User: The target is the Escherichia coli transcriptional activator XapR: MPGSGEWRQNHRTGFTSLRLHESAFLVAMPEEHHLSSFSTVPLEALRDEYFVTMPPVYTDWDFLQRVCQQVGFSPVVIREVNEPQTVLAMVSMGIGITLIADSYAQMNWPGVIFRPLKQRIPADLYCL

The starting antibody Fv, with heavy (HC) and light (LC) chains each numbered sequentially, is: VH: QVQLQESGPGLVAPSQSLSITCTVSGFSLEYYGVNWVRQPPGKGLEWLGMIKHDGSTSYNSALKSRLSISKDNSKSQVFLKMNSLHTDDTARYYCARNRSMRLGYWGQGTTLTVSS VL: DIVLTQSPASLSASVGETVTITCRASGNIKRNLAWYQQKQGKSPQLLVYYASRLADGVPSRFSGSGSGTQYSLKINSLQPDDFGSYYCQHVPKNSSTFGGGTKLEIK

Predicted structure:
Amino acid sequence: MPGSGEWRQNHRTGFTSLRLHESAFLVAMPEEHHLSSFSTVPLEALRDEYFVTMPPVYTDWDFLQRVCQQVGFSPVVIREVNEPQTVLAMVSMGIGITLIADSYAQMNWPGVIFRPLKQRIPADLYCL
Amino acid sequence: QVQLQESGPGLVAPSQSLSITCTVSGFSLEYYGVNWVRQPPGKGLEWLGMIKHDGSTSYNSALKSRLSISKDNSKSQVFLKMNSLHTDDTARYYCARNRSMRLGYWGQGTTLTVSS
Amino acid sequence: DIVLTQSPASLSASVGETVTITCRASGNIKRNLAWYQQKQGKSPQLLVYYASRLADGVPSRFSGSGSGTQYSLKINSLQPDDFGSYYCQHVPKNSSTFGGGTKLEIK
């Protein structure tokens, strides 16, 4: 039965288009970054930061840019790298910060600190 | 444009107190800290202390008993106060914005002379 | 508390020479070190942060290097505008300290 059998009427009444994983973007920053003193980081506080990003297959950066623009700034991207561990390596080296799904905070990333944003930005995937 | 500008009394007698104001623009004190640094004539830079976004402060341990840093976010101002001045406190006083692992923006500094 | 020892305290060099200034930390500062240039009568200007990252607008003839307790600033092909004082700084989130400075003078 599982998620692939979502077309039954009783199943539709309690609709089962459940999220496979509810997630939000975190800000990832170097260990000594001044923003690490926030418990939740206001999105506006990122306006003067340099960003390291990933290709669209990992992160919808166009969406994140629009969210930043709604609070009055356009993020400055100084580097795009191929995959998440490379982005976090760059962050640990102090090259910049990034916005990344909260699942990456579950692993040990030496020299990187993760913080939630005051404005929750969903990074969710849906399964049909 | 990020800018910082110091203003102070210029000349103060020994044993008196110093008050210097750093006025900032182009950024919010709600999100950034400010550092105070001084430089005696012909000498190097000495960190005095800082105030963070949340109002918490840290001070140079050698000067801690005489220093107080405060701010007013709504006026975009940071205040340095120093008590019991000596002639050795004669220096140029700077404020600088704290940014991750660097002080990228500095004021022009204001000179304090402590003399009778 | 971290102590930074800068050397040399002063240095004479000619235009076109290459010079290296060193900064030694009393403990591992994990590359959390910045370099500043200060010209006579002016505010310090950031050159390098995180040991090796050039600040915006800094010419590529400046370079920083080092790790652990040993750090260097190298200036290739000195220009007349490069003469002045240089400072290293350890920049943790809750404190700071400066090196004693290096005065670079024209020979």
């Amino acid at each position: 039965m599982p998620g692939s059998g979502e077309w039954r009427q009783n199943h539709r009444t309690g609709f089962t288009s459940l999220r496979l994983h509810e997630s939000a973007f975190l800000v990832a920053m170097p260990e000594e970054h001044h923003l690490s003193s926030f418990s939740t980081v206001p999105l506006e506080a990122l306006r003067d930061e340099y960003f390291v990003t990933m290709p669209p297959v990992y992160t919808d950066w166009d969406f994140l840019q629009r969210v930043c623009q709604q609070v009055g700034f356009s993020p400055v991207v100084i580097r795009e790298v191929n995959e998440p561990q490379t982005v976090l390596a760059m962050v640990s080296m102090g090259i910049g910060i990034t916005l990344i799904a909260d699942s990456y905070a579950q692993m040990n990333w030496p020299g990187v600190i993760f913080r939630p944003l005051k404005q929750r930005i969903p990074a969710d995937l849906y399964c049909l | 444009q990020v800018q910082l500008q110091e203003s102070g009394p210029g000349l103060v007698a020994p044993s008196q107190s110093l008050s210097i104001t750093c006025t900032v623009s182009g950024f919010s004190l709600e999100y950034y800290g400010v550092n105070w640094v001084r430089q005696p004539p012909g000498k190097g830079l000495e960190w005095l202390g800082m105030i963070k976004h949340d109002g918490s402060t840290s001070y140079n341990s050698a000067l801690k008993s005489r220093l107080s840093i405060s701010k007013d976010n709504s006026k975009s101002q940071v205040f340095l106060k120093m008590n019991s001045l000596h002639t050795d406190d004669t220096a140029r006083y700077y404020c600088a914005r704290n940014r991750s692992m660097r002080l990228g923006y500095w004021g022009q500094g204001t000179t304090l002379t402590v003399s009778s | 508390d971290i102590v930074l020892t800068q050397s040399p305290a002063s240095l004479s060099a000619s235009v076109g020479e290459t010079v290296t200034i060193t900064c030694r930390a009393s403990g591992n500062i994990k590359r959390n070190l910045a370099w500043y240039q200060q010209k006579q009568g002016k505010s310090p200007q950031l050159l390098v942060y995180y040991a090796s990252r050039l600040a915006d607008g800094v010419p590529s003839r400046f370079s920083g290097s080092g790790s652990g307790t040993q750090y260097s600033l190298k200036i290739n092909s000195l220009q007349p505008d490069d003469f002045g004082s240089y400072y290293c700084q350890h920049v943790p989130k809750n404190s700071s300290t400066f090196g004693g400075g290096t005065k670079l003078e024209i020979k």

Expert: Every structure here, and every gain, loss or lack of change in binding, is computed rather than measured.

User: What does HC R99F do?

Expert: Predicted binding is greatly reduced. In CDR-H3, Arg99 lies against target Asp48 and hydrogen-bonds to its backbone. A phenylalanine ring cannot make that bond, which may be why the variant has no reliable placement on the target.

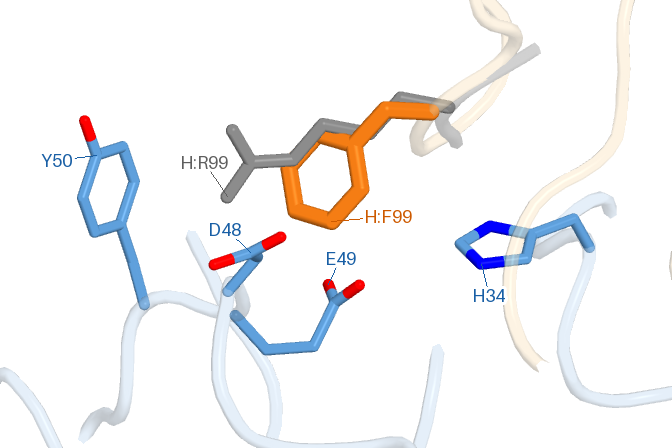
HC R99F overlaid on the earlier pose, with the old side chain gray, the new one orange, and target His34, Asp48, Glu49 and Tyr50 blue. In every panel, a dashed line is a polar contact in that particular model; some don't hold up in repeat predictions, and the text doesn't count them.

User: What about HC Y31D, K52I and R97K together?

Expert: This variant is far less likely to bind, by the model. In the starting design, HC Tyr31 rests on target Pro42, Glu44 and Ala45, HC Lys52 grazes target Ser37, and HC Arg97 forms a salt bridge with target Asp48. No convincing complex emerges afterward, and the blame cannot be divided among the changes.

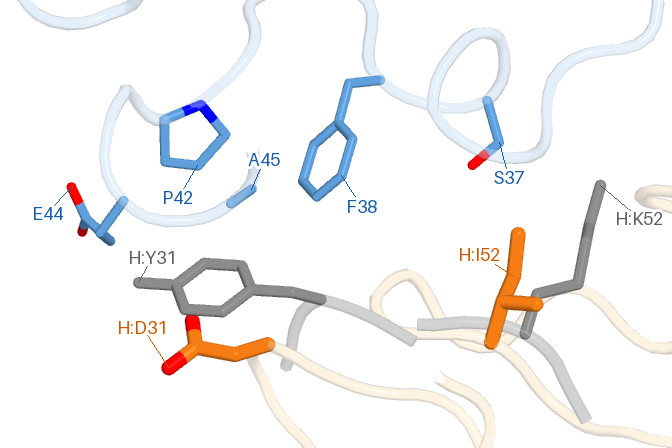
HC Y31D and K52I with target Ser37, Phe38, Pro42, Glu44 and Ala45.

User: And HC Y31R alone?

Expert: Predicted binding falls sharply, and the pose becomes uncertain. Arginine might seem a good partner for target Glu44, but this CDR-H1 position probably benefits more from a flat ring covering target Pro42 and Ala45. The starting design remains the baseline.

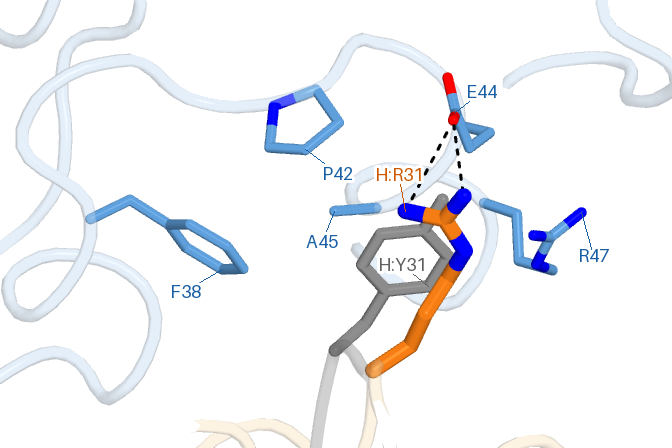
HC Y31R with target Phe38, Pro42, Glu44, Ala45 and Arg47.

User: How does HC Y32F fare?

Expert: Predicted binding is greatly improved, and this becomes the baseline. In CDR-H1, Tyr32 touches target His34 and hydrogen-bonds to target Asp48, whereas phenylalanine settles against target Ala45 and Arg47. Elsewhere, HC Tyr105 meets target Asp48 and LC Tyr50 bonds to the backbone of target Met93, while HC Ser100 loses its packing against target His33. Removing the hydroxyl seems to let the ring find a better seat on the helix.

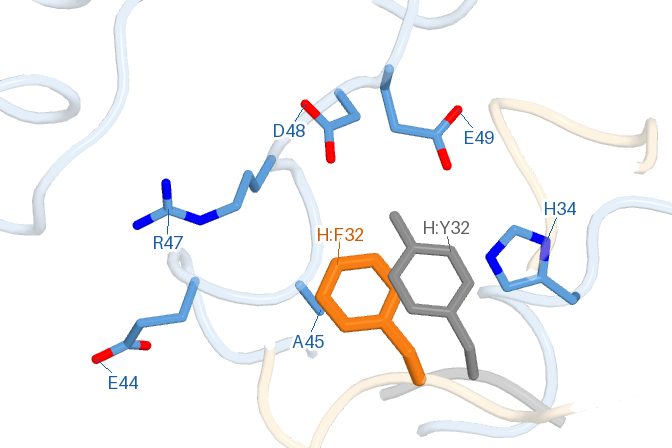
HC Y32F with target His34, Ala45, Arg47 and Asp48.

User: What happens with HC S100T?

Expert: The model makes binding much less likely. In CDR-H3, Ser100 hydrogen-bonds to target Glu49 and, through its own backbone, to target His34. Threonine keeps the hydroxyl but adds a methyl that may disturb the loop's fit, though there is no dependable pose to confirm this.

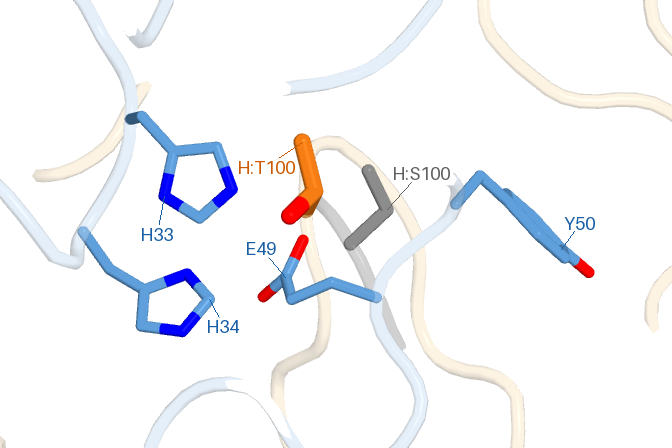
HC S100T overlaid on the earlier pose, with target His33, His34, Glu49 and Tyr50.

User: And HC L103F?

Expert: Predicted binding is improved, so the change joins the baseline. Neither leucine nor phenylalanine keeps a stable contact with the target here, so contacts do not explain the gain. The larger ring might support CDR-H3 from within the antibody.

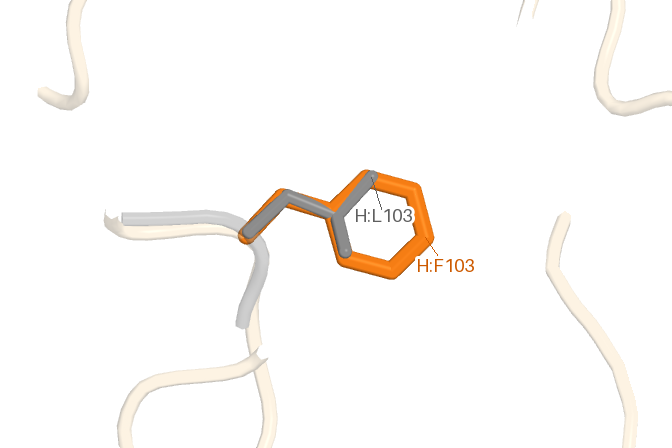
HC L103F, with no target residue near enough to draw.

User: What about HC F32Y and S100T with LC R53N?

Expert: The combination reduces predicted binding. HC Tyr32 returns to target His34 and bonds to the backbone of target Ala45. HC Thr100 touches target Pro30 and hydrogen-bonds to target His33 and Glu49, while LC Asn53 bonds to the backbone of target Met93. However, HC Arg102 and LC Tyr49 lose their packing against target Tyr50, as does HC Tyr105 against target Asp48. Those losses may outweigh the new bonds.

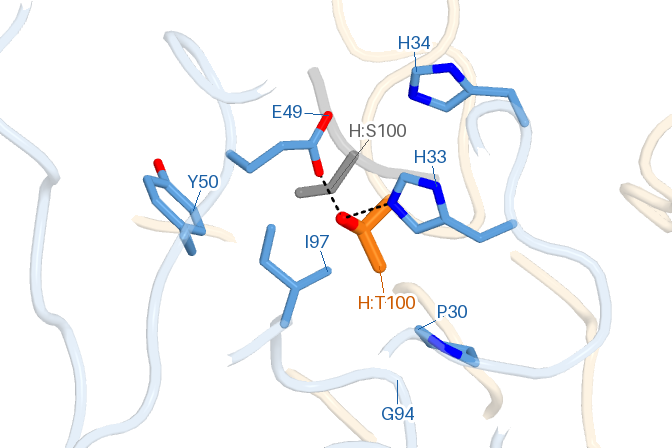
HC S100T with target Pro30, His33, His34, Glu49 and Tyr50.

User: What does LC R53N do by itself?

Expert: Predicted binding is essentially unchanged, and the baseline stays. In CDR-L2, Arg53 leans on target Ile95 but sits near the like charge of target Arg79. Asparagine only brushes target Met93, Gly94 and Ile95, so relief from repulsion may be offset by lost packing.

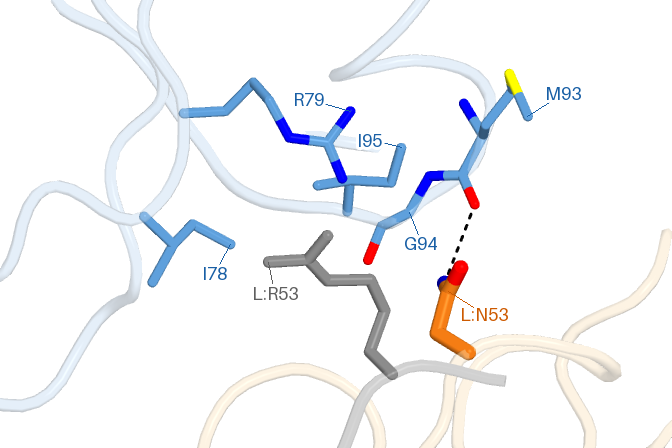
LC R53N with target Arg79, Met93, Gly94 and Ile95.

User: How about HC F32G?

Expert: Binding becomes far less likely, by the model. Glycine has no side chain to reach target Ala45 and Arg47. HC Met101 also slips off target His33, and HC Tyr105 off target Asp48, although HC Arg97 gains packing there. The ring appears both to supply contact and to help position CDR-H3.

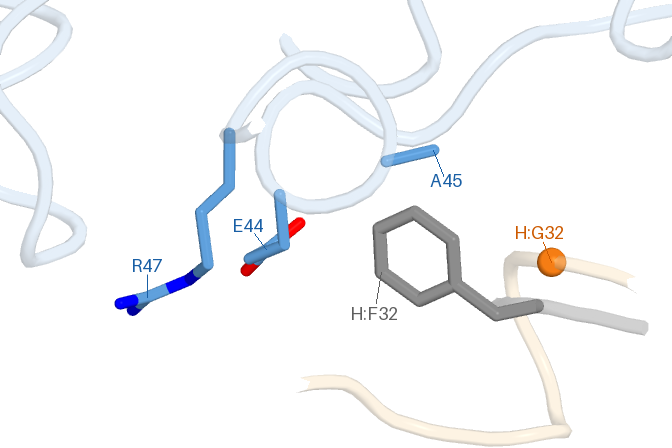
HC F32G with target Glu44, Ala45 and Arg47.

User: And HC K52W?

Expert: There is a large drop in predicted binding. Lys52, in CDR-H2, only skims target Ser37, and the tryptophan variant has no well-defined pose. So light a contact explains little, but it need not mean there is room for a bulky ring.

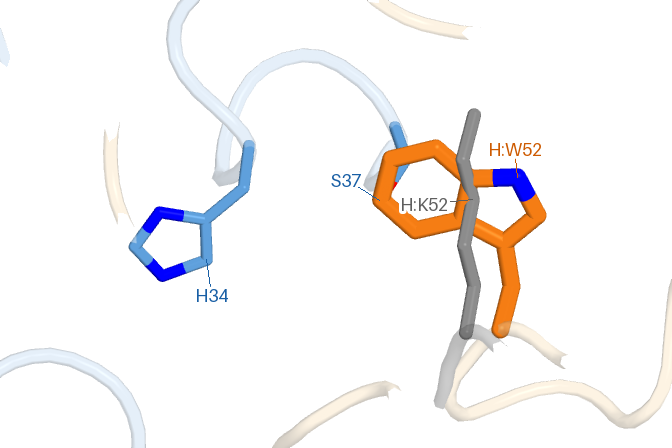
HC K52W with target His34 and Ser37.

User: What comes of HC F32H and R99A with LC K93S?

Expert: Predicted binding is strongly reduced, with no trustworthy pose. In the baseline, HC Phe32 sits on target Ala45 and Arg47, HC Arg99 engages target Asp48 and Tyr50, and LC Lys93 in CDR-L3 holds target Glu32 and Ser36. A more polar ring and shorter side chains could weaken all these patches, but their effects cannot be separated.

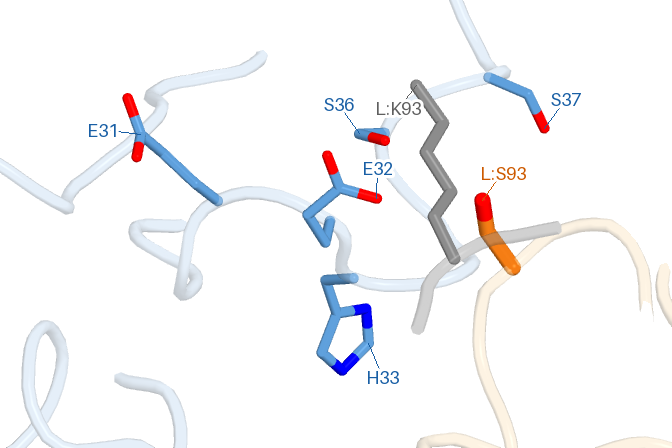
LC K93S with target Glu31, Glu32, His33, Ser36 and Ser37.

User: What about LC R53N, A55G and K93R?

Expert: This variant is more likely to bind, by the model, and becomes the baseline. LC Asn53 now hydrogen-bonds to the backbones of target Met93 and Gly94 while resting on target Ile95. LC position 55 has no lasting target contact before or after. LC Arg93 keeps the lysine's contacts and adds a salt bridge to target Glu32 and packing against target Ser37.

Elsewhere, LC Lys30 pairs with target Glu31 and HC Asn98 meets target His34. HC Ser100 trades its bonds to target His34 and Glu49 for bonding to target His33, and HC Arg99 loses its packing against target Asp48. Better charge pairing is a plausible reason for the gain, but the credit belongs to the set, since LC R53N alone is neutral and the others are not isolated.

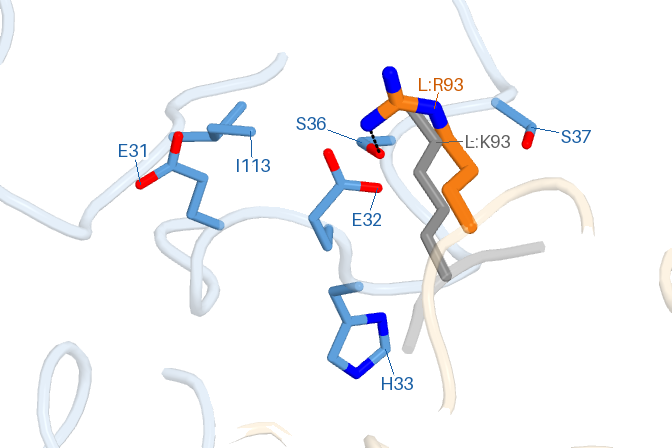
LC K93R with target Glu31, Glu32, His33, Ser36 and Ser37.

User: What does HC R99A do alone?

Expert: It reduces predicted binding. Alanine gives up the bond to the target's Asp48 backbone and the contact with target Tyr50, and scarcely reaches target His34. HC Ser100 regains its bond to target Glu49, apparently too little to replace arginine's reach.

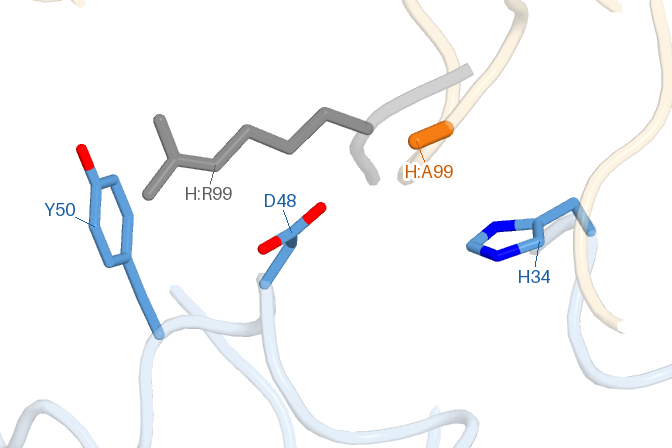
HC R99A with target His34, Asp48 and Tyr50.

User: And LC N53F?

Expert: By the model, this variant is less likely to bind. Phenylalanine still lies against target Ile95 but cannot bond to the neighboring backbone. LC Arg93 also loses its salt bridge to target Glu32 and its packing against target Ser37. Renewed contacts, of HC Arg99 with target Asp48 and HC Ser100 with target Glu49, do not seem to compensate.

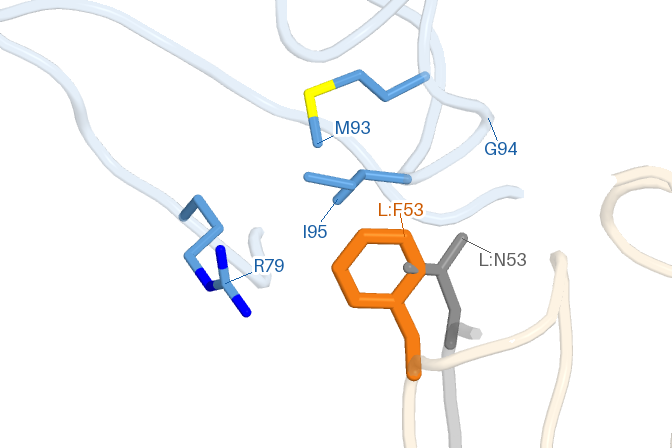
LC N53F with target Arg79, Met93, Gly94 and Ile95.

User: How does HC N98P fare?

Expert: Predicted binding stays about level, so the change is not kept. Proline touches target His34 as asparagine does, suggesting that this CDR-H3 contact does not need an amide side chain. HC Phe32 also reaches target His34, and HC Ser100 switches its hydrogen bond from target His33 to Glu49.

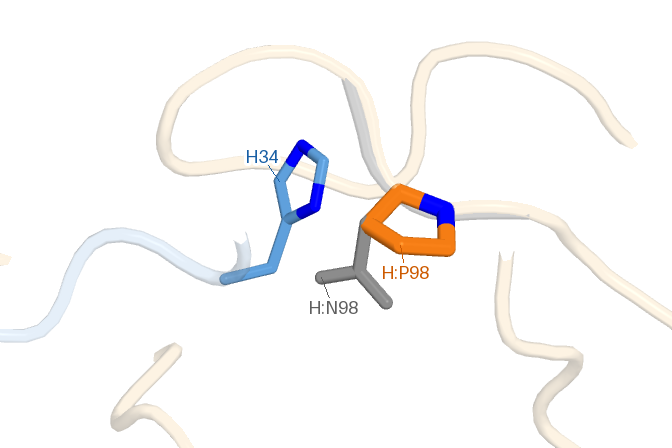
HC N98P with target His34.

User: Which design is best overall?

Expert: It carries HC Y32F and L103F with LC R53N, A55G and K93R. Its modelled interface is confident, and its predicted binding is greatly improved over the start: VH: QVQLQESGPGLVAPSQSLSITCTVSGFSLEYFGVNWVRQPPGKGLEWLGMIKHDGSTSYNSALKSRLSISKDNSKSQVFLKMNSLHTDDTARYYCARNRSMRFGYWGQGTTLTVSS VL: DIVLTQSPASLSASVGETVTITCRASGNIKRNLAWYQQKQGKSPQLLVYYASNLGDGVPSRFSGSGSGTQYSLKINSLQPDDFGSYYCQHVPRNSSTFGGGTKLEIK

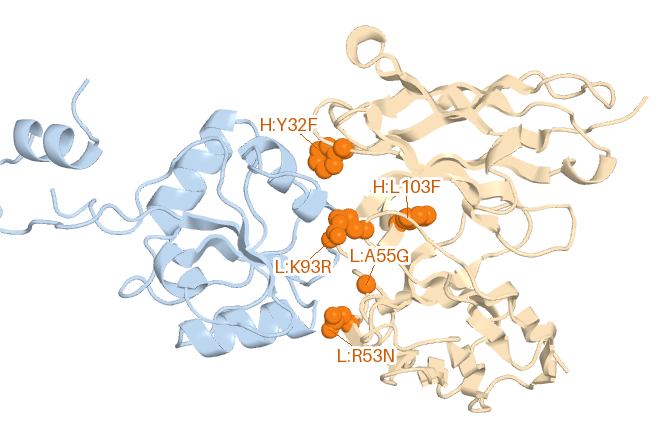
The whole final complex, with the target pale blue, the binder pale orange and the changed side chains as orange spheres.

User: What does this target want from a binder?

Expert: The predictions favor aromatic rings against the target's Pro42 to Arg47 stretch, with tyrosine at HC 31 and phenylalanine at HC 32. They favor long, basic side chains at its acidic loops: HC Arg97 and Arg99 at target Asp48, and LC Lys30 and Arg93 at target Glu31 and Glu32. Alongside the other LC changes, asparagine at LC 53 suits the target backbone at Met93 and Gly94. Serine is preferred at HC 100, and phenylalanine at HC 103 helps without steady target contact.

They disfavor removing the CDR-H1 rings, restoring the hydroxyl at HC 32, replacing HC Arg99 with a nonpolar residue, branching at HC 100, and placing bulky aromatics at HC 52 or LC 53.